# Mutations at the interface of a minibinder and a Puppervirus helix-turn-helix protein

The starting design was a 64-residue minibinder that laid three strands and their connecting loops against its target, a helix-turn-helix DNA-binding protein from Puppervirus.

Target sequence: MSTQLWGQTAQLRLIRARVGLSQHDLASRLGVSRRTYQLMEQGRVPVPAGLLTDLDKVLDDFTAEVEKLRAVLIEKIGETVDLDEHADAWDLSVLAAVANSIPVVVDSAVDREARQKQQEGVLR

Starting binder sequence: MEITRMHNGRYLVRVVRYQPILVGPEDPEKHVSIRTKKDEADTEAEARALAERFERELEAEEAQ

The predicted pose of the binder on its target:
């Protein structure tokens, strides 16, 4: 039997949408090339069976991290979440998923700098 | 601490901490910073060493 599966494009796209990542970022997370991943989503190359298992693990890991972050932030309603300048697509997607279920107020170093400039009257 | 074996056989290492921060005199409210360190490793042993290093680094940053 082949270890490669055809016709799995909808499952790939659904799980990618659930974790909120681009094809590039999901491919990177899976450890496959961006080009190969794109071709799999287009149905032009088959999906290795082990990759679907890896994809399920990615979704499980994402869900677990969302649950963990939600548990932390629900105890801190009213506190602002500072977005690290090094946050990547995964970090943002986890936070976005939490924000869908509880109120989240965010700030960042960029936003604080902009407010400082407005306070100083330097803004044109 | 998260160590994940990827499809290509390498390991993704990710450590996350939630740190309270104070953001300056004009904002007396507490803020929560989500601090993440991440990298990839070729072996599980290297991945565990990275994870332990990231944990120490984040702990040290919290103590400052």
């Amino acid at each position: 039997m082949s270890t490669q599966l055809w016709g799995q494009t909808a499952q790939l796209r659904l799980i990618r949408a659930r974790v909120g990542l681009s094809q590039h970022d999901l491919a990177s997370r899976l450890g496959v090339s961006r080009r190969t991943y794109q071709l799999m989503e287009q149905g032009r190359v088959p999906v290795p069976a082990g990759l679907l298992t890896d994809l399920d693990k990615v979704l499980d890991d994402f869900t677990a991290e969302v649950e963990k972050l939600r548990a932390v932030l629900i105890e801190k309603i009213g506190e602002t979440v500072d977005l690290d300048e090094h946050a990547d697509a995964w970090d943002l997607s986890v936070l976005a998923a939490v924000a869908n279920s509880i109120p989240v107020v965010v700030d960042s170093a960029v936003d604080r700098e902009a407010r400082q400039k407005q306070q100083e009257g330097v803004l044109r | 601490m998260e160590i994940t074996r990827m499809h290509n056989g390498r390991y993704l290492v990710r450590v996350v901490r939630y740190q309270p921060i104070l953001v300056g005199p004009e904002d007396p409210e507490k803020h929560v910073s989500i601090r993440t360190k991440k990298d990839e490793a070729d072996t599980e042993a290297e991945a565990r060493a990275l994870a332990e290093r990231f944990e120490r680094e984040l702990e040290a940053e919290e103590a400052q």

The binder's loop at H7 and N8 met target residues 30 to 32, while its second strand crossed the target helix bearing E65 to V72. Its third strand paired with the target strand at T80 to D82, and the long loop before it lay near target D107 and R112. All structures and binding effects described here were computed, and none was measured in a laboratory. Each round began from the baseline, the best design up to that point.

## Round 1: L12D + V23G

Binder L12, on the second strand, rested against target R29, and V23, in the long loop, against target R112. The predicted effect of the pair was to weaken binding, and it was dropped. D12 and G23 hardly reached those arginines. Lost packing probably outweighed any attraction between aspartate and arginine, though neither mutation was tested alone.

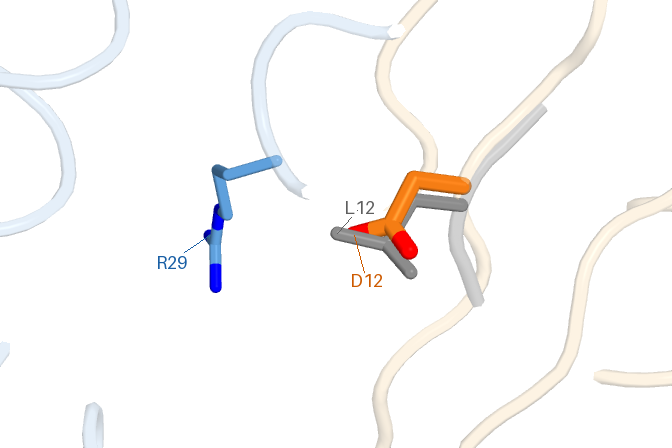
L12D beside target R29, with the old side chain in gray, the new one in orange and the target in blue. Throughout, dashed lines are the polar contacts of just the one model drawn; the description keeps to bonds found in a majority of the models.

## Round 2: H7M + V23R

Binder H7 hydrogen-bonded to target D54, touched target V32 and L51, and shared a backbone hydrogen bond with target L30; V23 touched target R112. The mutations rendered the binder less potent in the prediction, so the baseline stood. M7 kept the backbone bond and packing but lost the bond to D54. R23 formed a salt bridge with target D82 while lying close to the positive R112. Either change could have caused the decline.

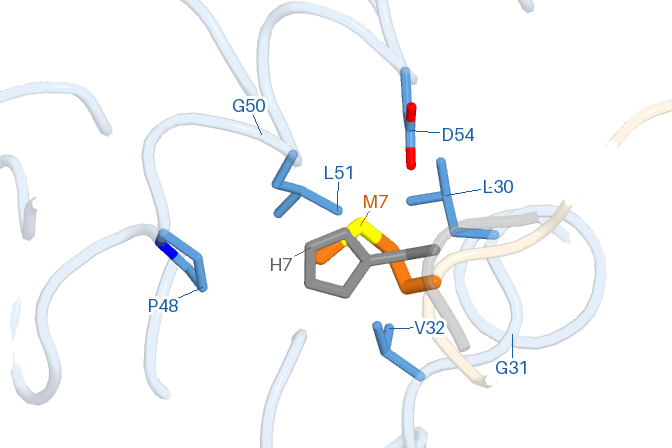
H7M among target L30, V32, L51 and D54.

## Round 3: R14L

Binder R14, on the second strand, formed salt bridges with target E65 and D91 and leaned on target W90, near the like charge of target R29. With leucine there, the complex was predicted to be far less stable, and R14 was retained. The variant could not be placed reliably. Leucine cannot hydrogen-bond through its side chain, which plausibly left this acidic patch without a polar partner.

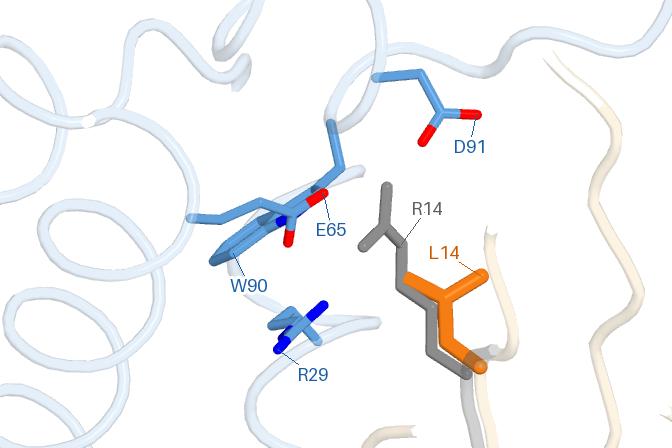
R14L laid onto the baseline pose, with target R29, E65, W90 and D91.

## Round 4: H7N + N8Y

In the binder's first loop, H7 bonded to target D54 and touched target V32 and L51, while N8 bonded to the backbone of target G31. What the pair did to computed binding was weaken it, and neither mutation was kept. No dependable pose emerged. Asparagine may have been too small at position 7, or tyrosine poorly shaped for the backbone contact at position 8.

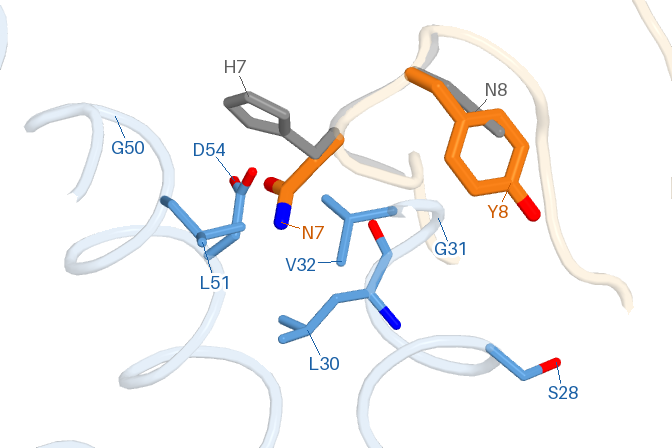
H7N + N8Y laid onto the baseline pose, with target L30, G31, V32, L51 and D54.

## Round 5: N8K + V16N

Binder N8 sat on target G31, whereas V16, on the second strand, only grazed target E65. The mutations left the binder less potent than the baseline in the model and were discarded. With the binding geometry uncertain, contacts could not explain the result. Asparagine favors strands less than valine does, so the cost may have been partly structural.

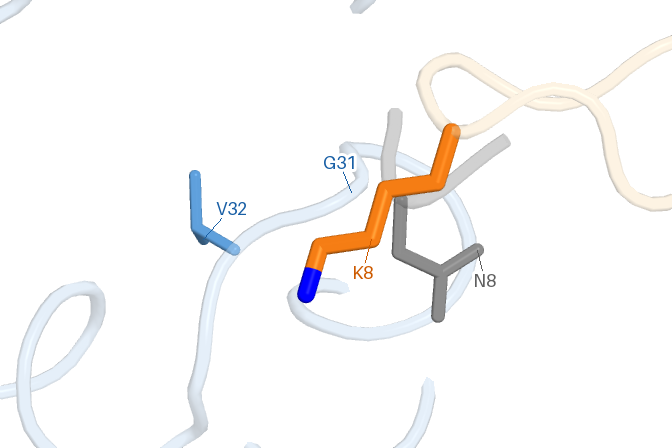
N8K beside target G31 and V32.

## Round 6: Y18E + V23I

Binder Y18, on the second strand, lay across target K68, L69 and V72, and V23 met target R112. Once both were replaced, the complex was expected to be less stable, so the baseline was unchanged. The variant's position was unresolved. Putting a charge on the hydrophobic L69 and V72 seemed a likelier cause than the conservative loop mutation.

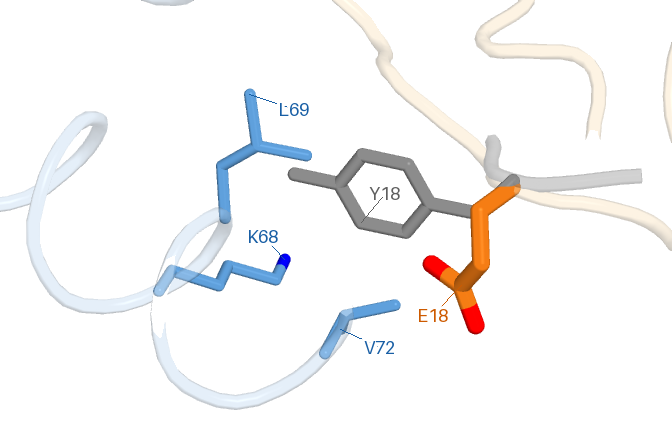
Y18E facing target K68, L69 and V72.

## Round 7: E29R + S33R

Binder E29, in the long loop, made only marginal contact with target T80, as did S33, on the third strand, with target D82. The predicted effect was to strengthen binding, and the double mutant became the baseline. Binder R29 formed a salt bridge with target D107, while R33 formed one with target D82 and touched target D84. Matching this acidic surface apparently outweighed repulsion from target R115 and R112, although the credit could not be divided.

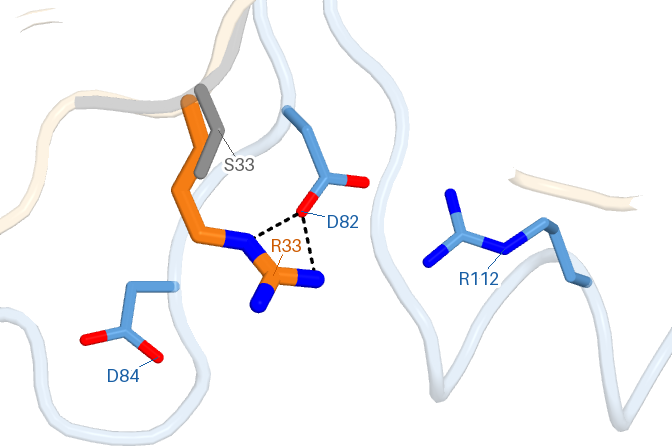
S33R with target D82, D84 and R112.

## Round 8: V23R

Binder V23 still rested on target R112. Arginine, now introduced alone, made the binder more potent in the prediction and was carried forward. R23 kept that packing despite the like charge and formed a salt bridge with target D82, while binder R33 lost its own. Binder H31 also gained a hydrogen bond to D82, although N8 lost its bond to target G31. The gain suggested that H7M had been the liability in round 2, but the backgrounds differed.

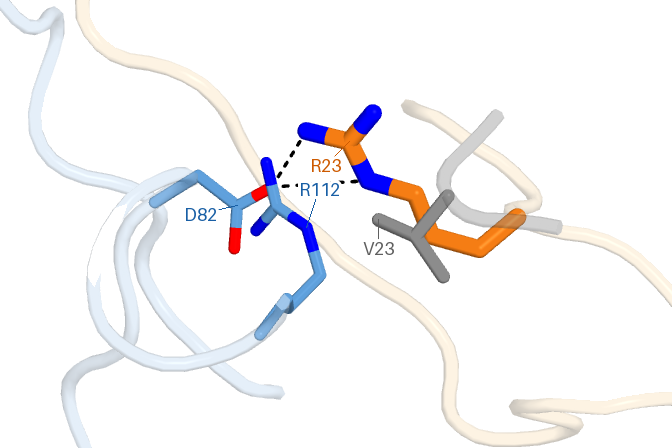
V23R with target D82 and R112.

## Round 9: K30R

Binder K30, at the end of the long loop, lay against target E79 and shared a backbone hydrogen bond with target T80. With K30R, the modelled complex was less stable, and lysine stayed. R30 kept those contacts and added a salt bridge to E79, while binder K38 lost its packing against target D88. The contacts did not clearly explain the decline.

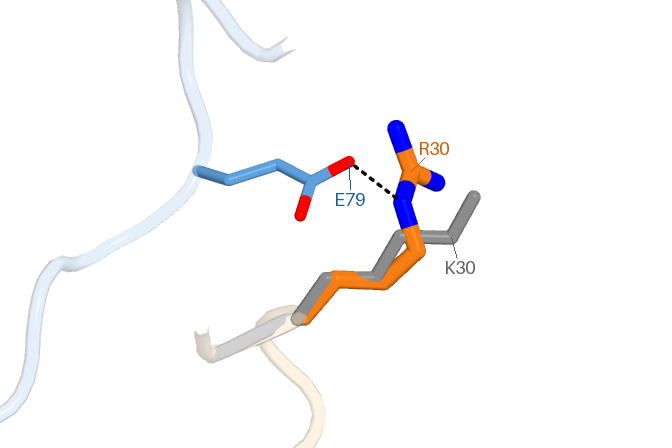
K30R beside target E79.

## Round 10: H7F + H31Y + V32I

Binder H7 bonded to target D54 beside target V32, P48 and L51. On the third strand, H31 contacted target T80 and D82, and binder V32 touched target K76. Together the mutations strengthened predicted binding, and all entered the baseline.

F7 gave up the D54 bond but extended its packing to target G50. Y31 hydrogen-bonded to target D107 in place of D82, and I32 preserved the strand pairing. An aromatic ring plausibly suited the largely nonpolar patch around position 7, but no single mutation could be credited.

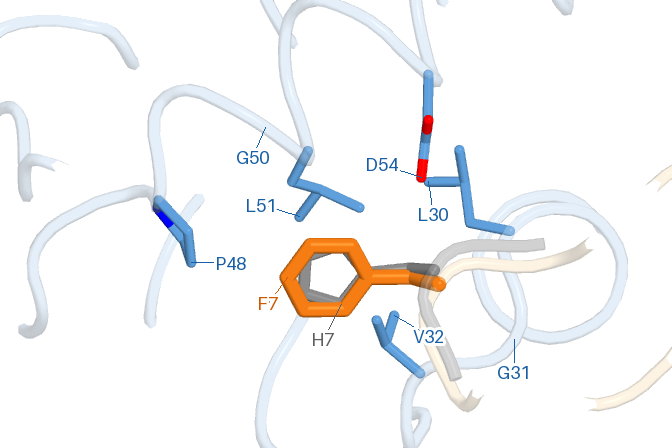
H7F among target L30, V32, P48, G50, L51 and D54.

## Round 11: L12I + K30F + Y31L

Binder L12 touched target R29, K30 engaged target E79 and T80, and Y31 covered target T80 and D82 while bonding to target D107. These mutations were predicted to render the binder far less potent and were set aside. I12 kept its contact, but F30 largely disengaged, losing the backbone bond, and L31 could not bond to D107. Binder R23 and R29 also lost their salt bridges, suggesting that the long loop had loosened.

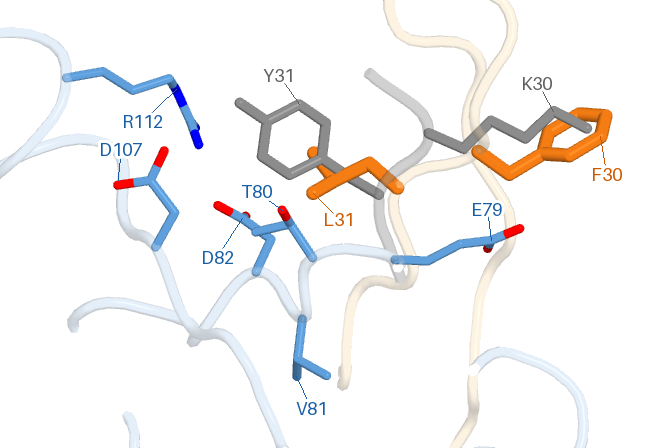
K30F + Y31L with target E79, T80, D82, D107 and R112.

## Round 12: Y31R

Binder Y31, lying over target T80 and D82 and reaching target D107, was next changed alone. With arginine, the complex was computed to be less stable, so tyrosine remained. R31 kept the T80 packing but lost D82 and D107 and approached the positive target R112. Binder R29 lost its salt bridge too. This region probably accommodated a ring better than yet another positive charge.

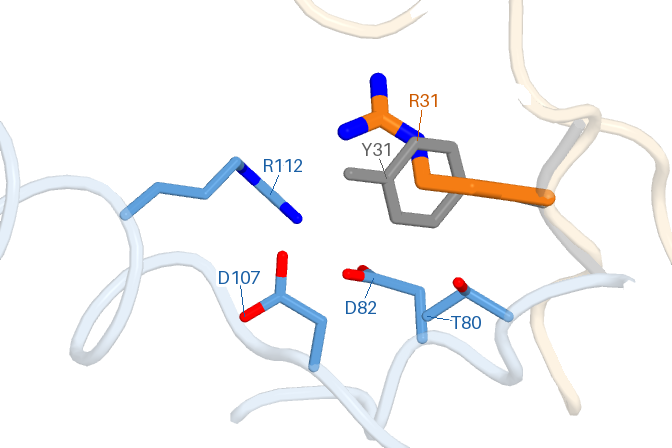
Y31R with target T80, D82, D107 and R112.

## Round 13: Y31Q + I32Y

Binder Y31 contacted target T80, D82 and D107, and I32 touched target K76 from within the paired strand. The computed effect of replacing both was to weaken binding greatly, and the baseline held. Q31 touched only T80. Y32 kept the pairing and hydrogen-bonded to target K76 and E79, but binder I34 left target L69. The new polar bonds apparently did not repay the lost packing.

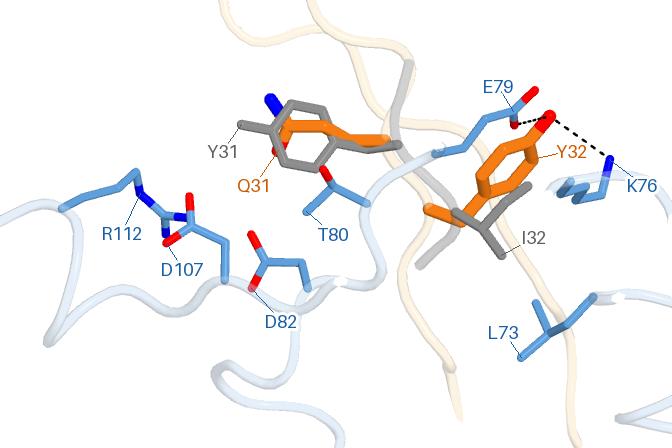
Y31Q + I32Y with target L73, K76, E79, T80, D82 and D107.

## Round 14: R14Y + R23K

Binder R14 bridged target E65 and D91 near target W90 and R29, and R23 paired with target D82 beside target R112. The mutations made the binder more potent in the model, and both were adopted. Y14 kept the W90 packing and hydrogen-bonded to D91, while K23 reproduced the arginine's contacts.

Binder Y18 gained a bond to target E65, and I34 exchanged target L69 for D91. Binder Y31 lost its bond to target D107, suggesting that this bond was dispensable. Tyrosine may have satisfied D91 without repelling target R29, though its effect was not separated from that of R23K.

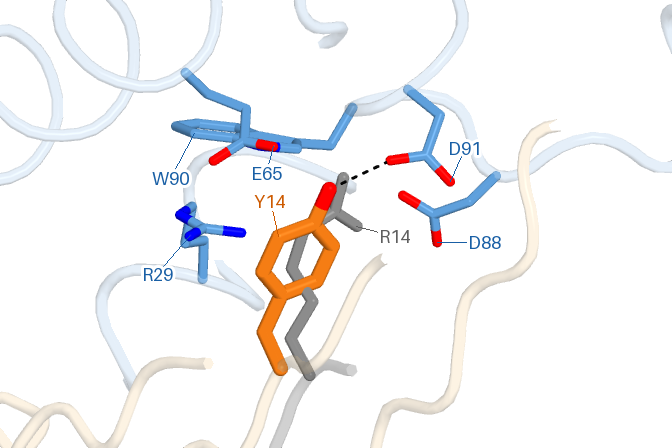
R14Y with target R29, E65, D88, W90 and D91.

## Round 15: M6W + I32T

Binder M6, on the first strand, lay on target L30 and G31, and I32 on target L73 and K76. With both mutations, the complex was predicted to be far less stable, and they were dropped. The binder shifted: W6 moved onto target R29, and F7 lost its backbone bond to target L30. T32 kept the strand pairing and bonded to target E79 but left L73. Excess bulk at position 6, reduced hydrophobic contact at 32, or both could have been responsible.

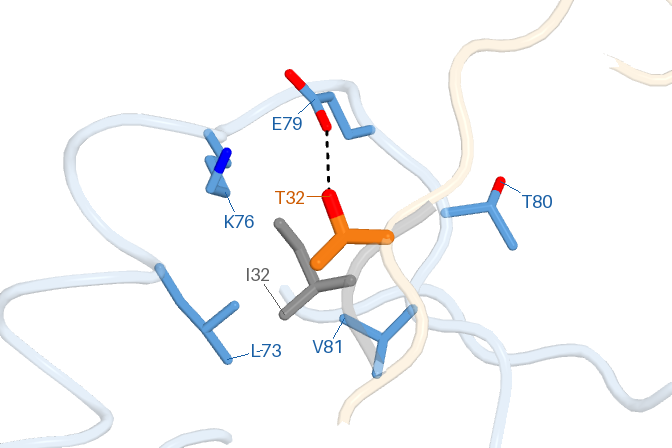
I32T with target L73, K76, E79, T80 and V81.

## Round 16: K30R + T36N + K38E

Binder K30 met target E79 and T80. Along the third strand, T36 packed against and bonded to target D91, and K38 formed a salt bridge with target D88. The combination sharply weakened predicted binding and was not kept. No trustworthy pose was obtained. K30R had already been unfavorable alone, and glutamate at 38 probably added repulsion from D88.

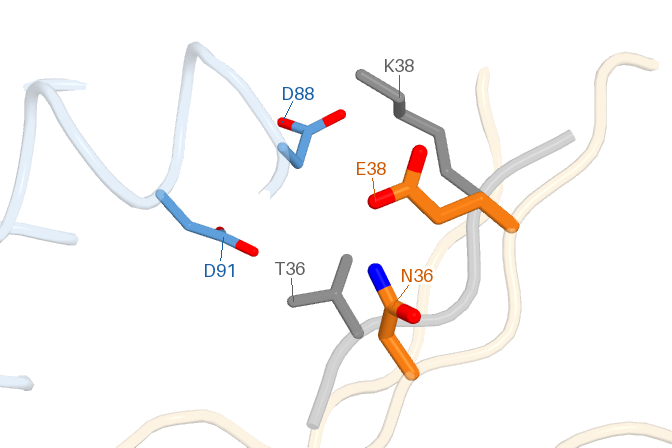
T36N + K38E laid onto the baseline pose, with target D88 and D91.

## Round 17: L12N + Y14F

Binder L12 rested on target R29, and Y14 engaged target W90 and D91. The pair was expected to leave the binder far less potent than the baseline and was rejected. N12 traded packing for a bond to the backbone of target R29. F14 touched target E65 instead of its former partners, and binder I34 lost contact with target V81 and D91. As with R14L, the result suggested that position 14 needed a hydrogen-bond donor, although L12N may have contributed.

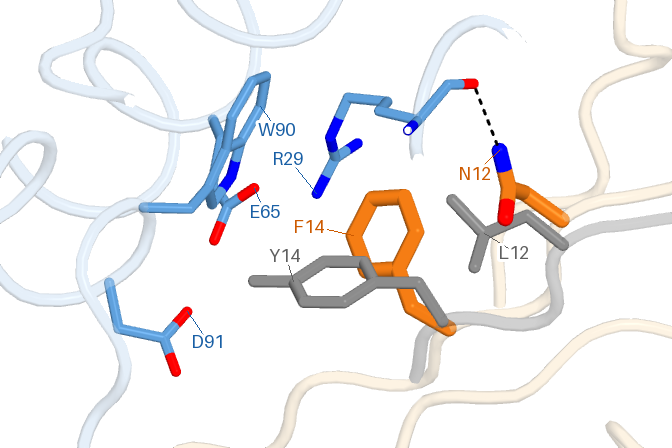
L12N + Y14F with target R29, E65, W90 and D91.

## Round 18: Y18E + K30Y

Binder Y18 covered target K68, L69 and V72 and bonded to target E65, while K30 adjoined target E79 and T80. With these replaced, the modelled complex was far less stable, and the baseline stood. How the variant sat was uncertain. As in round 6, glutamate probably suited this helix face poorly, but K30Y could have shared the blame.

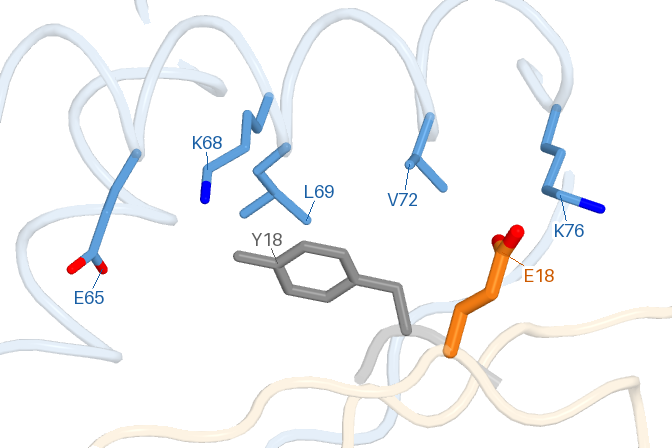
Y18E with target E65, K68, L69, V72 and K76.

## Round 19: L12Q + K30T + T36N

Binder L12 touched target R29, K30 held target E79 and T80, and T36 sat against target D91. The predicted effect was to weaken binding greatly, and the mutations were discarded. Q12 and T30 scarcely reached the target, and the backbone bond from position 30 disappeared. N36 kept the D91 hydrogen bond without the packing. These losses probably outweighed the renewed bond between binder Y31 and target D107.

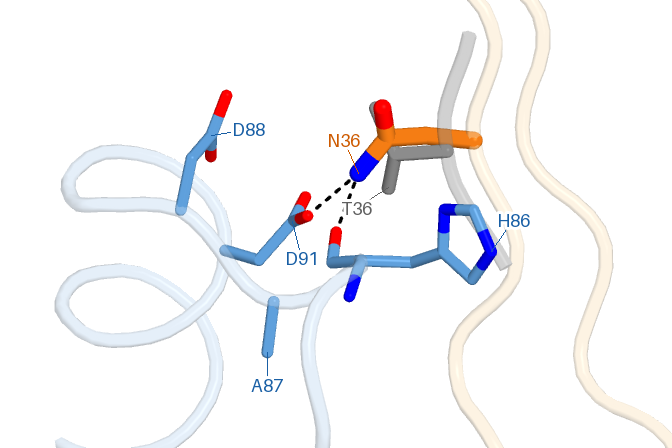
T36N with target H86, A87, D88 and D91.

## Final design: H7F + R14Y + V23K + E29R + H31Y + V32I + S33R

The best design was the baseline set in round 14, which built on rounds 7, 8 and 10. It was predicted to bind far better than the starting design, and its interface was modelled with confidence.

Final binder sequence: MEITRMFNGRYLVYVVRYQPILKGPEDPRKYIRIRTKKDEADTEAEARALAERFERELEAEEAQ

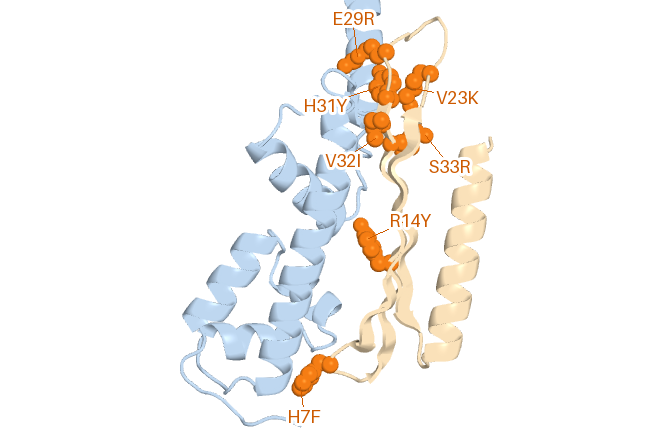
The whole final complex, with the target in pale blue, the binder in pale orange and side chains that differ from the start as orange spheres.

## What the target wants from a binder

The predictions favored a binder that paired its backbone with target T80 and D82 through positions 30 and 32. The preferred side chains were lysine at 30, an aromatic ring at 31 and a branched hydrophobic residue at 32, facing target L73 and K76. Around this pairing, positive residues at binder positions 23, 29, 33 and 38 complemented target D82, D107 and D88.

Elsewhere, the favored design carried tyrosine at 14, to pack against target W90 and donate a hydrogen bond to target D91, and at 18, to cover target K68, L69 and V72. Binder I34 and T36 added packing around D91. Hydrophobic binder residues M6, F7 and L12 covered target residues 29 to 32, with F7 also reaching target P48 to L51 and N8 bonding to the backbone of target G31.

The predictions disfavored leucine at binder position 14 and arginine at 30 or 31, each tested alone. Combined mutations argued less directly against phenylalanine at 14, polar residues at 12, glutamate at 18 or 38, tryptophan at 6, threonine or tyrosine at 32, and asparagine at 36. New salt bridges or hydrogen bonds were generally not favored when they came at the cost of packing or backbone pairing.